The target was a PNPLA domain-containing protein from Verrucomicrobiales, or possibly one domain of it, with this sequence: MKNPPRIAISLGASFMGYATHAGFMARLHALGVRPVAVAGSSAGAITAGLYAAGLETDAIRQAVLSPRLYLSFASRTKWVWHQFVEVFRHLHPGFLNPIGAIGHFESLVGRRGIESLTQPRLMIAMSDLSRHETLFATQGPLARAMAASCCVPMLFSPLEFDGRHCTDGGVAHELPVDPWLADAGIDHLILHRITQPAGKPPLLLPGKLAATIAASHEFMGRQILADRMTLARLHGKKISVATTTHPRPSPLFPGRLKSGYALGEATAQQLFDEELAALL

The starting design was a 94-residue minibinder: MSDEERDRRRRRRMRRRAKTALRILKAILKALIKKANGSDPELTDEMKQNIELIDMLLEVLDENGDNEDDINAILVMIVMLARDVAGKIKEVFR

Co-folded model of the target and the binder:
């Protein structure tokens, strides 16, 4: 008897890309793909968490298209703005306090631990810059891990998780896979990567210096991904990379969440038709 | 008046001010779209998405009344939006 491959899906870091990942996952789920494990960094962690927690496809769609999701990352920010109109000139790195997102995610997934999720299992990546370590979280409060993985440096304050001050998982691991490399229960890695159209700046921060820093970070991230793909092949894992390209979502442009969702669905359909239909 | 009643009145005032700011920004954006008169479709699309955001934020304020967490988040969005609109004014009047 030949069983279908045991699939693990990693959802990549991309600013506000959670709706695009949700479309990708929704289409694969509707096509009958049932991963044994899912993982995410940053926006990928949001969608991976919602999916692994067992939310229905429509509930996930409503959550990722709602402005309440991105508003929750600013809801507990202490402002000095009722003091001056000049707050525009003095915005500082880390000025947003993401703690409100924990409560929002708890309203969606409850107070459960990551370890309670088994079909699929869940892994959320986050970065401890002070210790130069990536945490691949498989235990602990789910909602907190989802929020902590999204704490983009320079924009959000780090969030405490497991005794660490954690930042965005995408700092080193756009597409987290490392704990899966030696896992005999996983045959096939599917990586959903979100990229921007050619010629678009990848940055949240203005200026040519910020653009140079972002380009350097993107270059290093691509090298890290290439190395992980090589390591996966050396461990005998099949790897499929599905890439969705669309303009970077923004709180200022909510329509890009909805269009991203549709593009993610299209990417999943193409991946399924090209690589999965004959195997499942 | 108790401290709780004073806080509730403060939150109501902040909510009203947030709604007023959003409505002013929406009016400015509508005027900018008319001024541009289709000359820059990408800029016009961005302004229309800004208007969609404003409508969504106004709905959040209507649904939750004086919820301080929502008011704080929306005030952050108003600052970001105001800076974006200021840039769009410069682009339209070039």
């Amino acid at each position: 008897m030949k069983n279908p491959p045991r699939i693990a899906i990693s959802l990549g870091a991309s600013f506000m890309g959670y709706a695009t990942h949700a479309g990708f996952m929704a289409r694969l789920h509707a096509l009958g793909v049932r991963p044994v494990a899912v993982a995410g960094s940053s926006a990928g962690a949001i969608t991976a968490g919602l999916y692994a927690a067992g939310l229905e496809t429509d509930a996930i769609r409503q959550a990722v298209l709602s402005p309440r999701l991105y508003l929750s990352f600013a809801s507990r920010t202490k402002w000095v703005w009722h003091q001056f109109v000049e707050v525009f000139r003095h915005l500082h790195p880390g000025f947003l306090n993401p703690i409100g997102a924990i409560g929002h995610f708890e309203s969606l997934v409850g107070r459960r631990g990551i370890e309670s999720l088994t079909q699929p299992r869940l892994m959320i990546a986050m970065s401890d810059l002070s210790r130069h370590e990536t945490l691949f979280a498989t235990q602990g409060p789910l909602a907190r891990a989802m929020a902590a993985s999204c704490c983009v440096p320079m924009l959000f304050s780090p969030l405490e998780f497991d005794g660490r001050h954690c930042t965005d998982g995408g700092v080193a691991h756009e597409l987290p896979v490392d704990p899966w490399l030696a896992d005999a229960g996983i045959d096939h890695l599917i990586l959903h990567r979100i990229t921007q159209p050619a010629g678009k700046p990848p940055l949240l921060l203005p200026g040519k210096l910020a653009a140079t820093i972002a380009a350097s970070h993107e270059f290093m991230g691509r090298q890290i991904l290439a190395d992980r793909m090589t390591l996966a092949r050396l461990h005998g894992k099949k790897i499929s990379v599905a890439t969705t390209t669309h303009p970077r979502p923004s709180p200022l442009f909510p329509g890009r969440l909805k269009s991203g969702y549709a593009l993610g669905e299209a990417t999943a359909q193409q991946l399924f038709d090209e690589e999965l239909a004959a195997l499942l | 008046m108790s401290d709780e009643e004073r806080d509730r009145r403060r939150r109501r005032r902040m909510r009203r001010r947030a709604k007023t700011a959003l409505r002013i920004l929406k009016a400015i954006l509508k005027a900018l779209i008319k001024k541009a008169n289709g000359s820059d479709p990408e800029l016009t699309d961005e302004m229309k998405q800004n208007i969609e955001l404003i409508d969504m934020l106004l709905e959040v304020l209507d649904e939750n009344g004086d919820n301080e967490d929502d008011i704080n988040a929306i005030l952050v969005m108003i600052v970001m939006l105001a800076r974006d609109v200021a840039g769009k004014i410069k682009e339209v009047f070039r």

The site brought together two stretches of the target. One ran from P67 to S75 and was mostly helical. The other began in a hydrophobic loop, P251, L252 and F253, and entered a helix at P254. The binder faced them with its second and third helices and the connecting loop. All the complexes were computer models, and every outcome was a prediction drawn from them, not a measurement.

The first variant, L75P in the binder's third helix, gave a predicted gain. The leucine had no consistent contact with the target, whereas the proline rested against target W81. Elsewhere, binder E46 formed a salt bridge with target R256, and binder N72 hydrogen-bonded to the backbone of target S75. Proline often strains a helix, but here it may have adjusted the binder's fit. This became the working design.

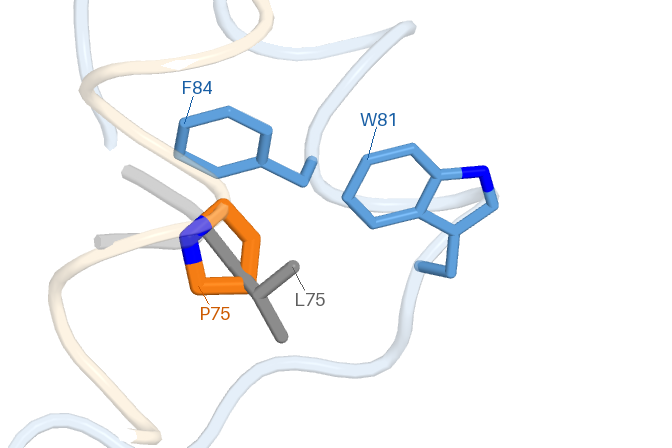
L75P with target W81 and F84, showing the old side chain in gray, the new one in orange and target residues in blue. Only one of the repeated predictions is pictured each time, with dashes for its possible hydrogen bonds; the description keeps to bonds found in a majority of the models.

E46S, in the second helix, brought a large predicted loss. The glutamate had lain against target F253 while pairing with R256. Serine is short and uncharged, probably unable to do either job, and the binder could no longer be placed reliably. E46 stayed.

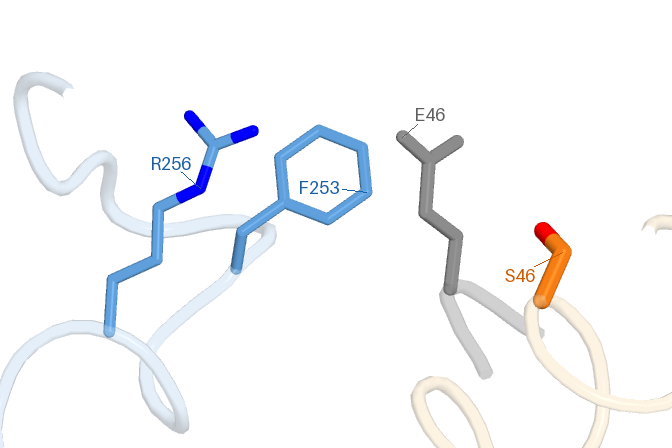
E46S with target F253 and R256.

Farther along that helix, V60I produced a predicted gain. Valine had only grazed target R68, while isoleucine sat against it. Arginine has a hydrocarbon stem beneath its charged tip, which the extra carbon plausibly helped to cover. I60 joined the working design.

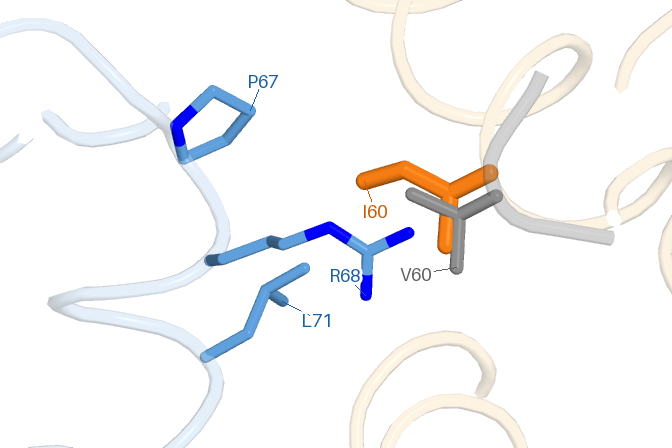
V60I with target P67, R68 and L71.

The combination M14I/L53I/L81Y led to a large predicted loss. Binder M14, in the first helix, had touched target W81. L53 in the second helix had met target L252 and P254, and L81 in the third also leaned on L252. The variant had no dependable bound arrangement. Altered branching at 53 or a bulky ring at 81 could have spoiled the fit around L252, but no single substitution could be blamed. None was kept.

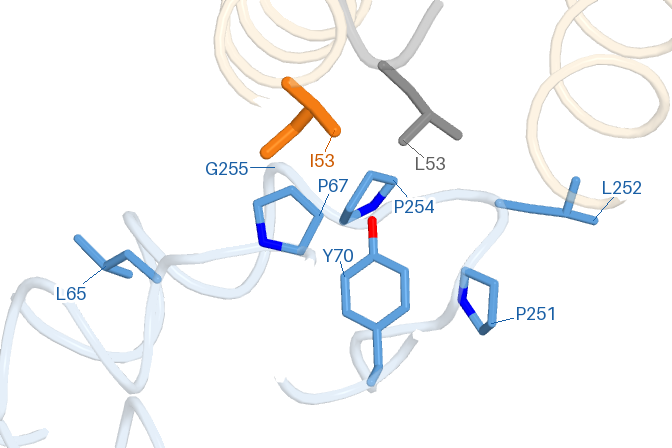
L53I with target L65, P67, Y70, P251, L252, P254 and G255.

D69P, in the binder's loop, left the prediction essentially unchanged. The aspartate had contacted target S75 and formed a salt bridge with R76. Proline merely brushed S75, and binder V79 lost contact with target F84. The salt bridge thus looked dispensable, perhaps because water competes well for exposed charges. The working design retained D69.

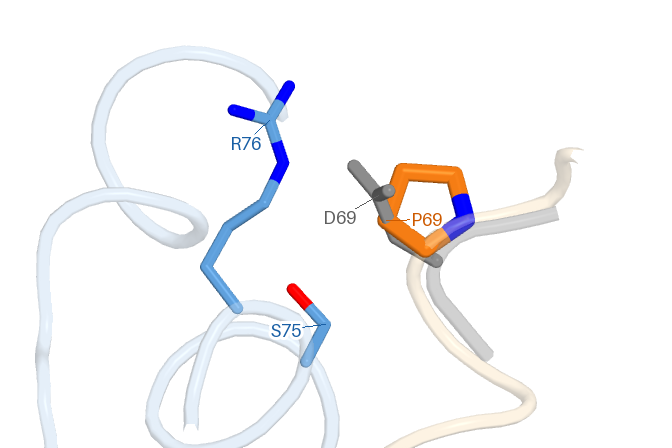
D69P with target S75 and R76.

A predicted gain came with M77L, in the third helix. Both side chains nestled against target Y70, L71 and P251, so the contacts alone did not explain it. Leucine is less flexible than methionine and may have filled this hydrophobic spot at a lower cost in lost motion. L77 was carried forward.

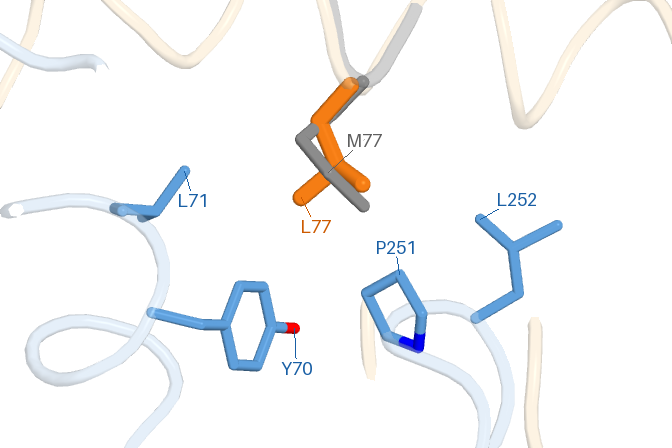
M77L with target Y70, L71, P251 and L252.

K34A, in the first helix, made no appreciable predicted difference. Neither lysine nor alanine had a lasting contact with the target, so there was apparently little at stake. K34 remained.

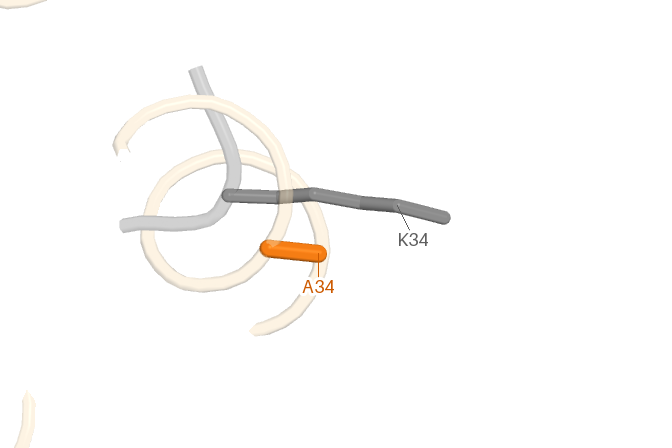
K34A, with no target residue close enough to be drawn.

For L53F, the result was a large predicted loss. The leucine had fitted against target L252 and P254, and with phenylalanine the model found no convincing placement. Both residues are hydrophobic, which suggested that shape mattered and that the rigid ring was too large. The earlier variant containing L53I was consistent with a tight fit here, without proving it. L53 was retained.

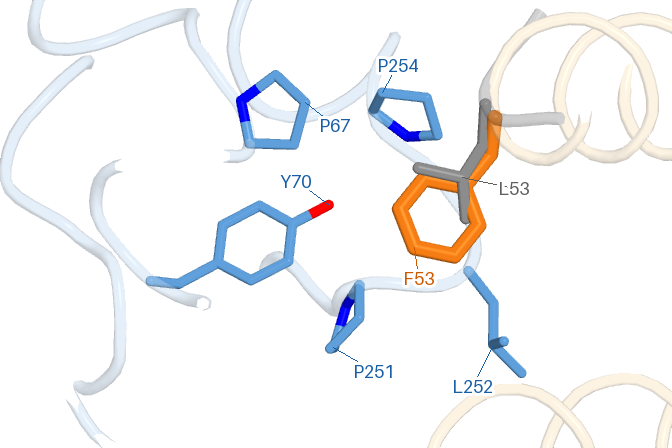
L53F with target P67, Y70, P251, L252 and P254.

The loop substitution D69N was about neutral in the prediction. Asparagine replaced the salt bridge to target R76 with a hydrogen bond, and still touched S75, though without the earlier backbone hydrogen bond. Binder M14 and V79 lost their contacts with target W81 and F84, respectively. As with proline, a charge at 69 seemed unnecessary. The working design stood.

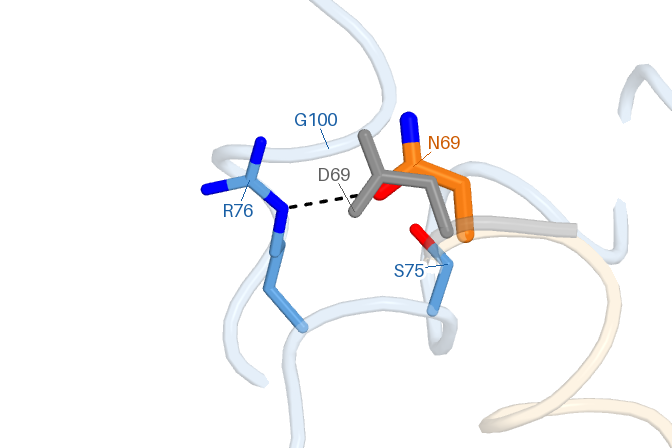
D69N with target S75, R76 and G100.

Q49M/M56N/K88Q resulted in a large predicted loss. In the binder's second helix, Q49 had lain along target F253 and hydrogen-bonded to the backbone of G255, while M56 covered P67 and P254. K88, in the third helix, had only skimmed F253. The modelled complex was now uncertain. Methionine could not reproduce glutamine's hydrogen bond, and asparagine was a short, polar partner for the prolines. Either might have contributed, but the effects were not separated, and all three were dropped.

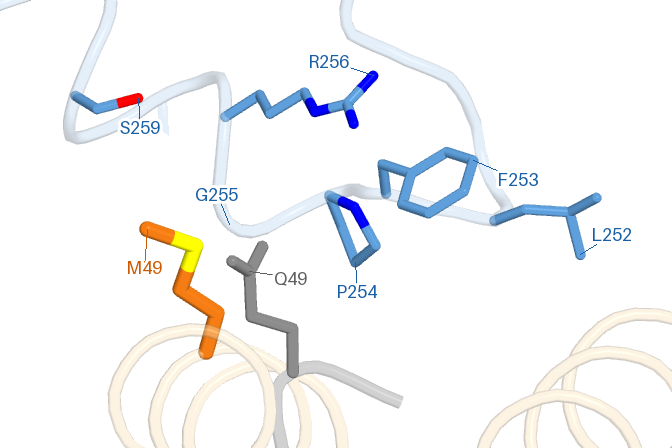
Q49M with target L252, F253, P254, G255, R256 and S259.

E46K carried a large predicted loss. Lysine still rested on target F253, but the salt bridge was gone and a positive charge now lay near R256. Together with the serine result, this suggested that the acid mattered and that a long side chain was not enough. E46 stayed in place.

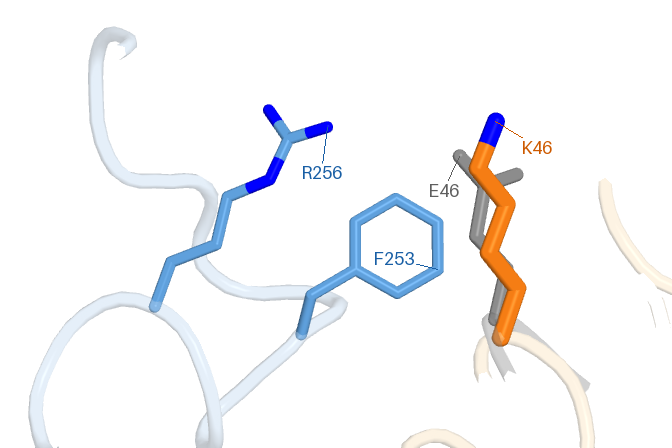
E46K with target F253 and R256.

N64D/D69P/D84E yielded a predicted gain. At the end of the second helix, N64 had lacked a regular partner, whereas D64 formed a salt bridge with target R68. P69 gave up the bonds to target S75 and R76, keeping only a glancing contact with S75. In the third helix, the longer E84 reached target F253 as well as L252. Binder I60 also gained target P67, while M14 lost W81. Since D69P had been neutral in an earlier design, the other substitutions were likelier sources of the gain, though neither was tested alone. All three entered the working design.

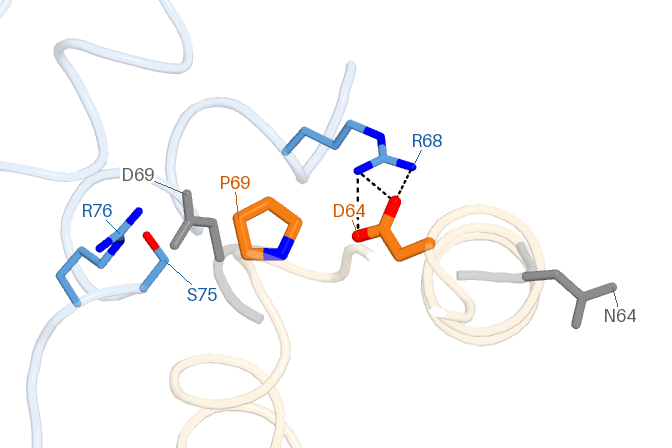
D69P and N64D with target R68, S75 and R76.

With D70F, in the loop, predicted binding held roughly level. The aspartate's salt bridge to target R68 gave way to a ring lying against R68, L71 and S72, and binder I60 lost contact with P67. The added surface may have offset those losses, especially with other binder acids nearby. D70 was kept.

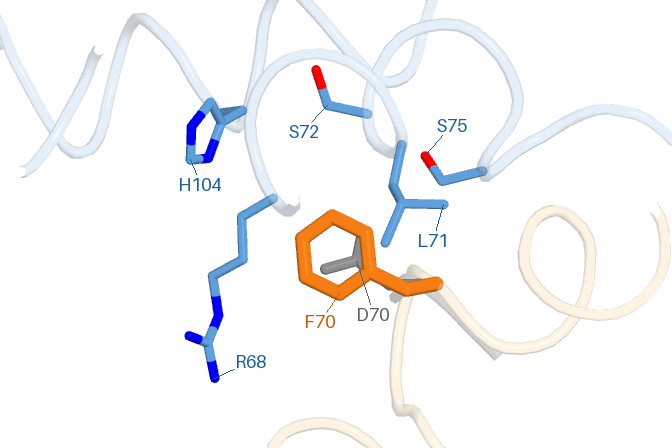
D70F with target R68, L71, S72, S75 and H104.

A73G, in the third helix, gave neither a clear predicted gain nor a loss. Alanine's methyl group had met target L71 and A74. Glycine only lightly touched these and S75, while binder N72 came to rest against S75. The methyl apparently contributed little, or the neighboring contact compensated. A73 remained.

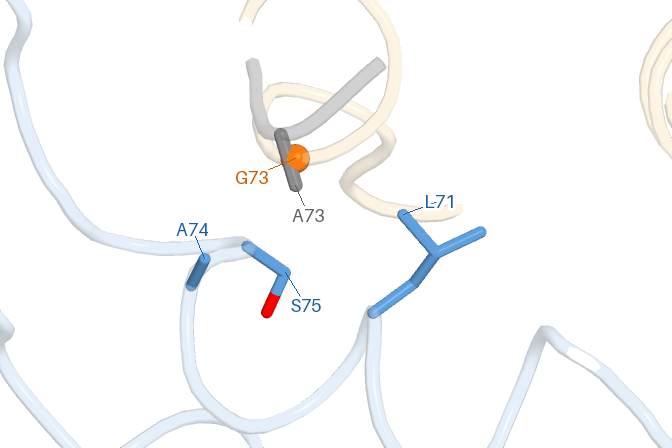
A73G with target L71, A74 and S75.

The best design overall carried V60I/N64D/D69P/L75P/M77L/D84E. It showed a large predicted gain over the start, with a confidently modelled interface, and had this sequence: MSDEERDRRRRRRMRRRAKTALRILKAILKALIKKANGSDPELTDEMKQNIELIDMLLEILDEDGDNEPDINAIPVLIVMLAREVAGKIKEVFR

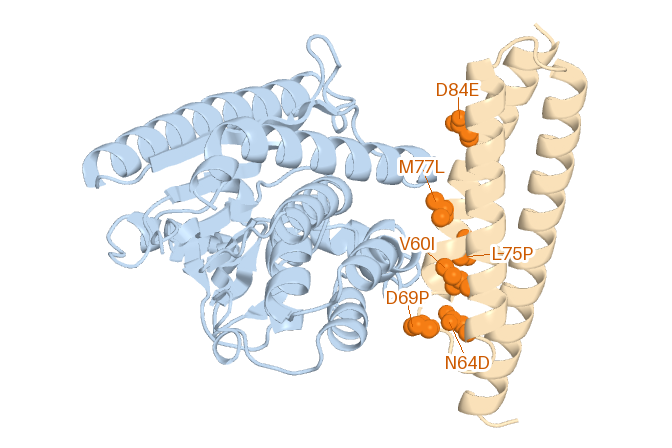
The whole final complex, with the target in pale blue, the binder in pale orange and side chains that differ from the start as orange spheres.

Taken together, the predictions favored a closely fitted hydrophobic center. That meant leucine at binder position 53, against target P67, L252 and P254, leucine at 77 against Y70 and P251, and isoleucine at 60 against P67 and R68. Binder M56 covered target P67 and P254, while M80 and L81 met L252. Proline was preferred to leucine at 75, perhaps indirectly.

Around that center, the best model had binder E63, D64 and D70 pairing with target R68, binder E52 with K258, and binder Q49 and N50 hydrogen-bonding to the target backbone, though most of these were never tested singly. Glutamate was strongly favored at 46, beside target F253, even though its salt bridge to R256 was absent from the final model. Positions 34, 69, 70 and 73 tolerated the replacements tried. The predictions argued most clearly against serine or lysine at 46 and phenylalanine at 53, and more tentatively against disturbing Q49, M56 or L81.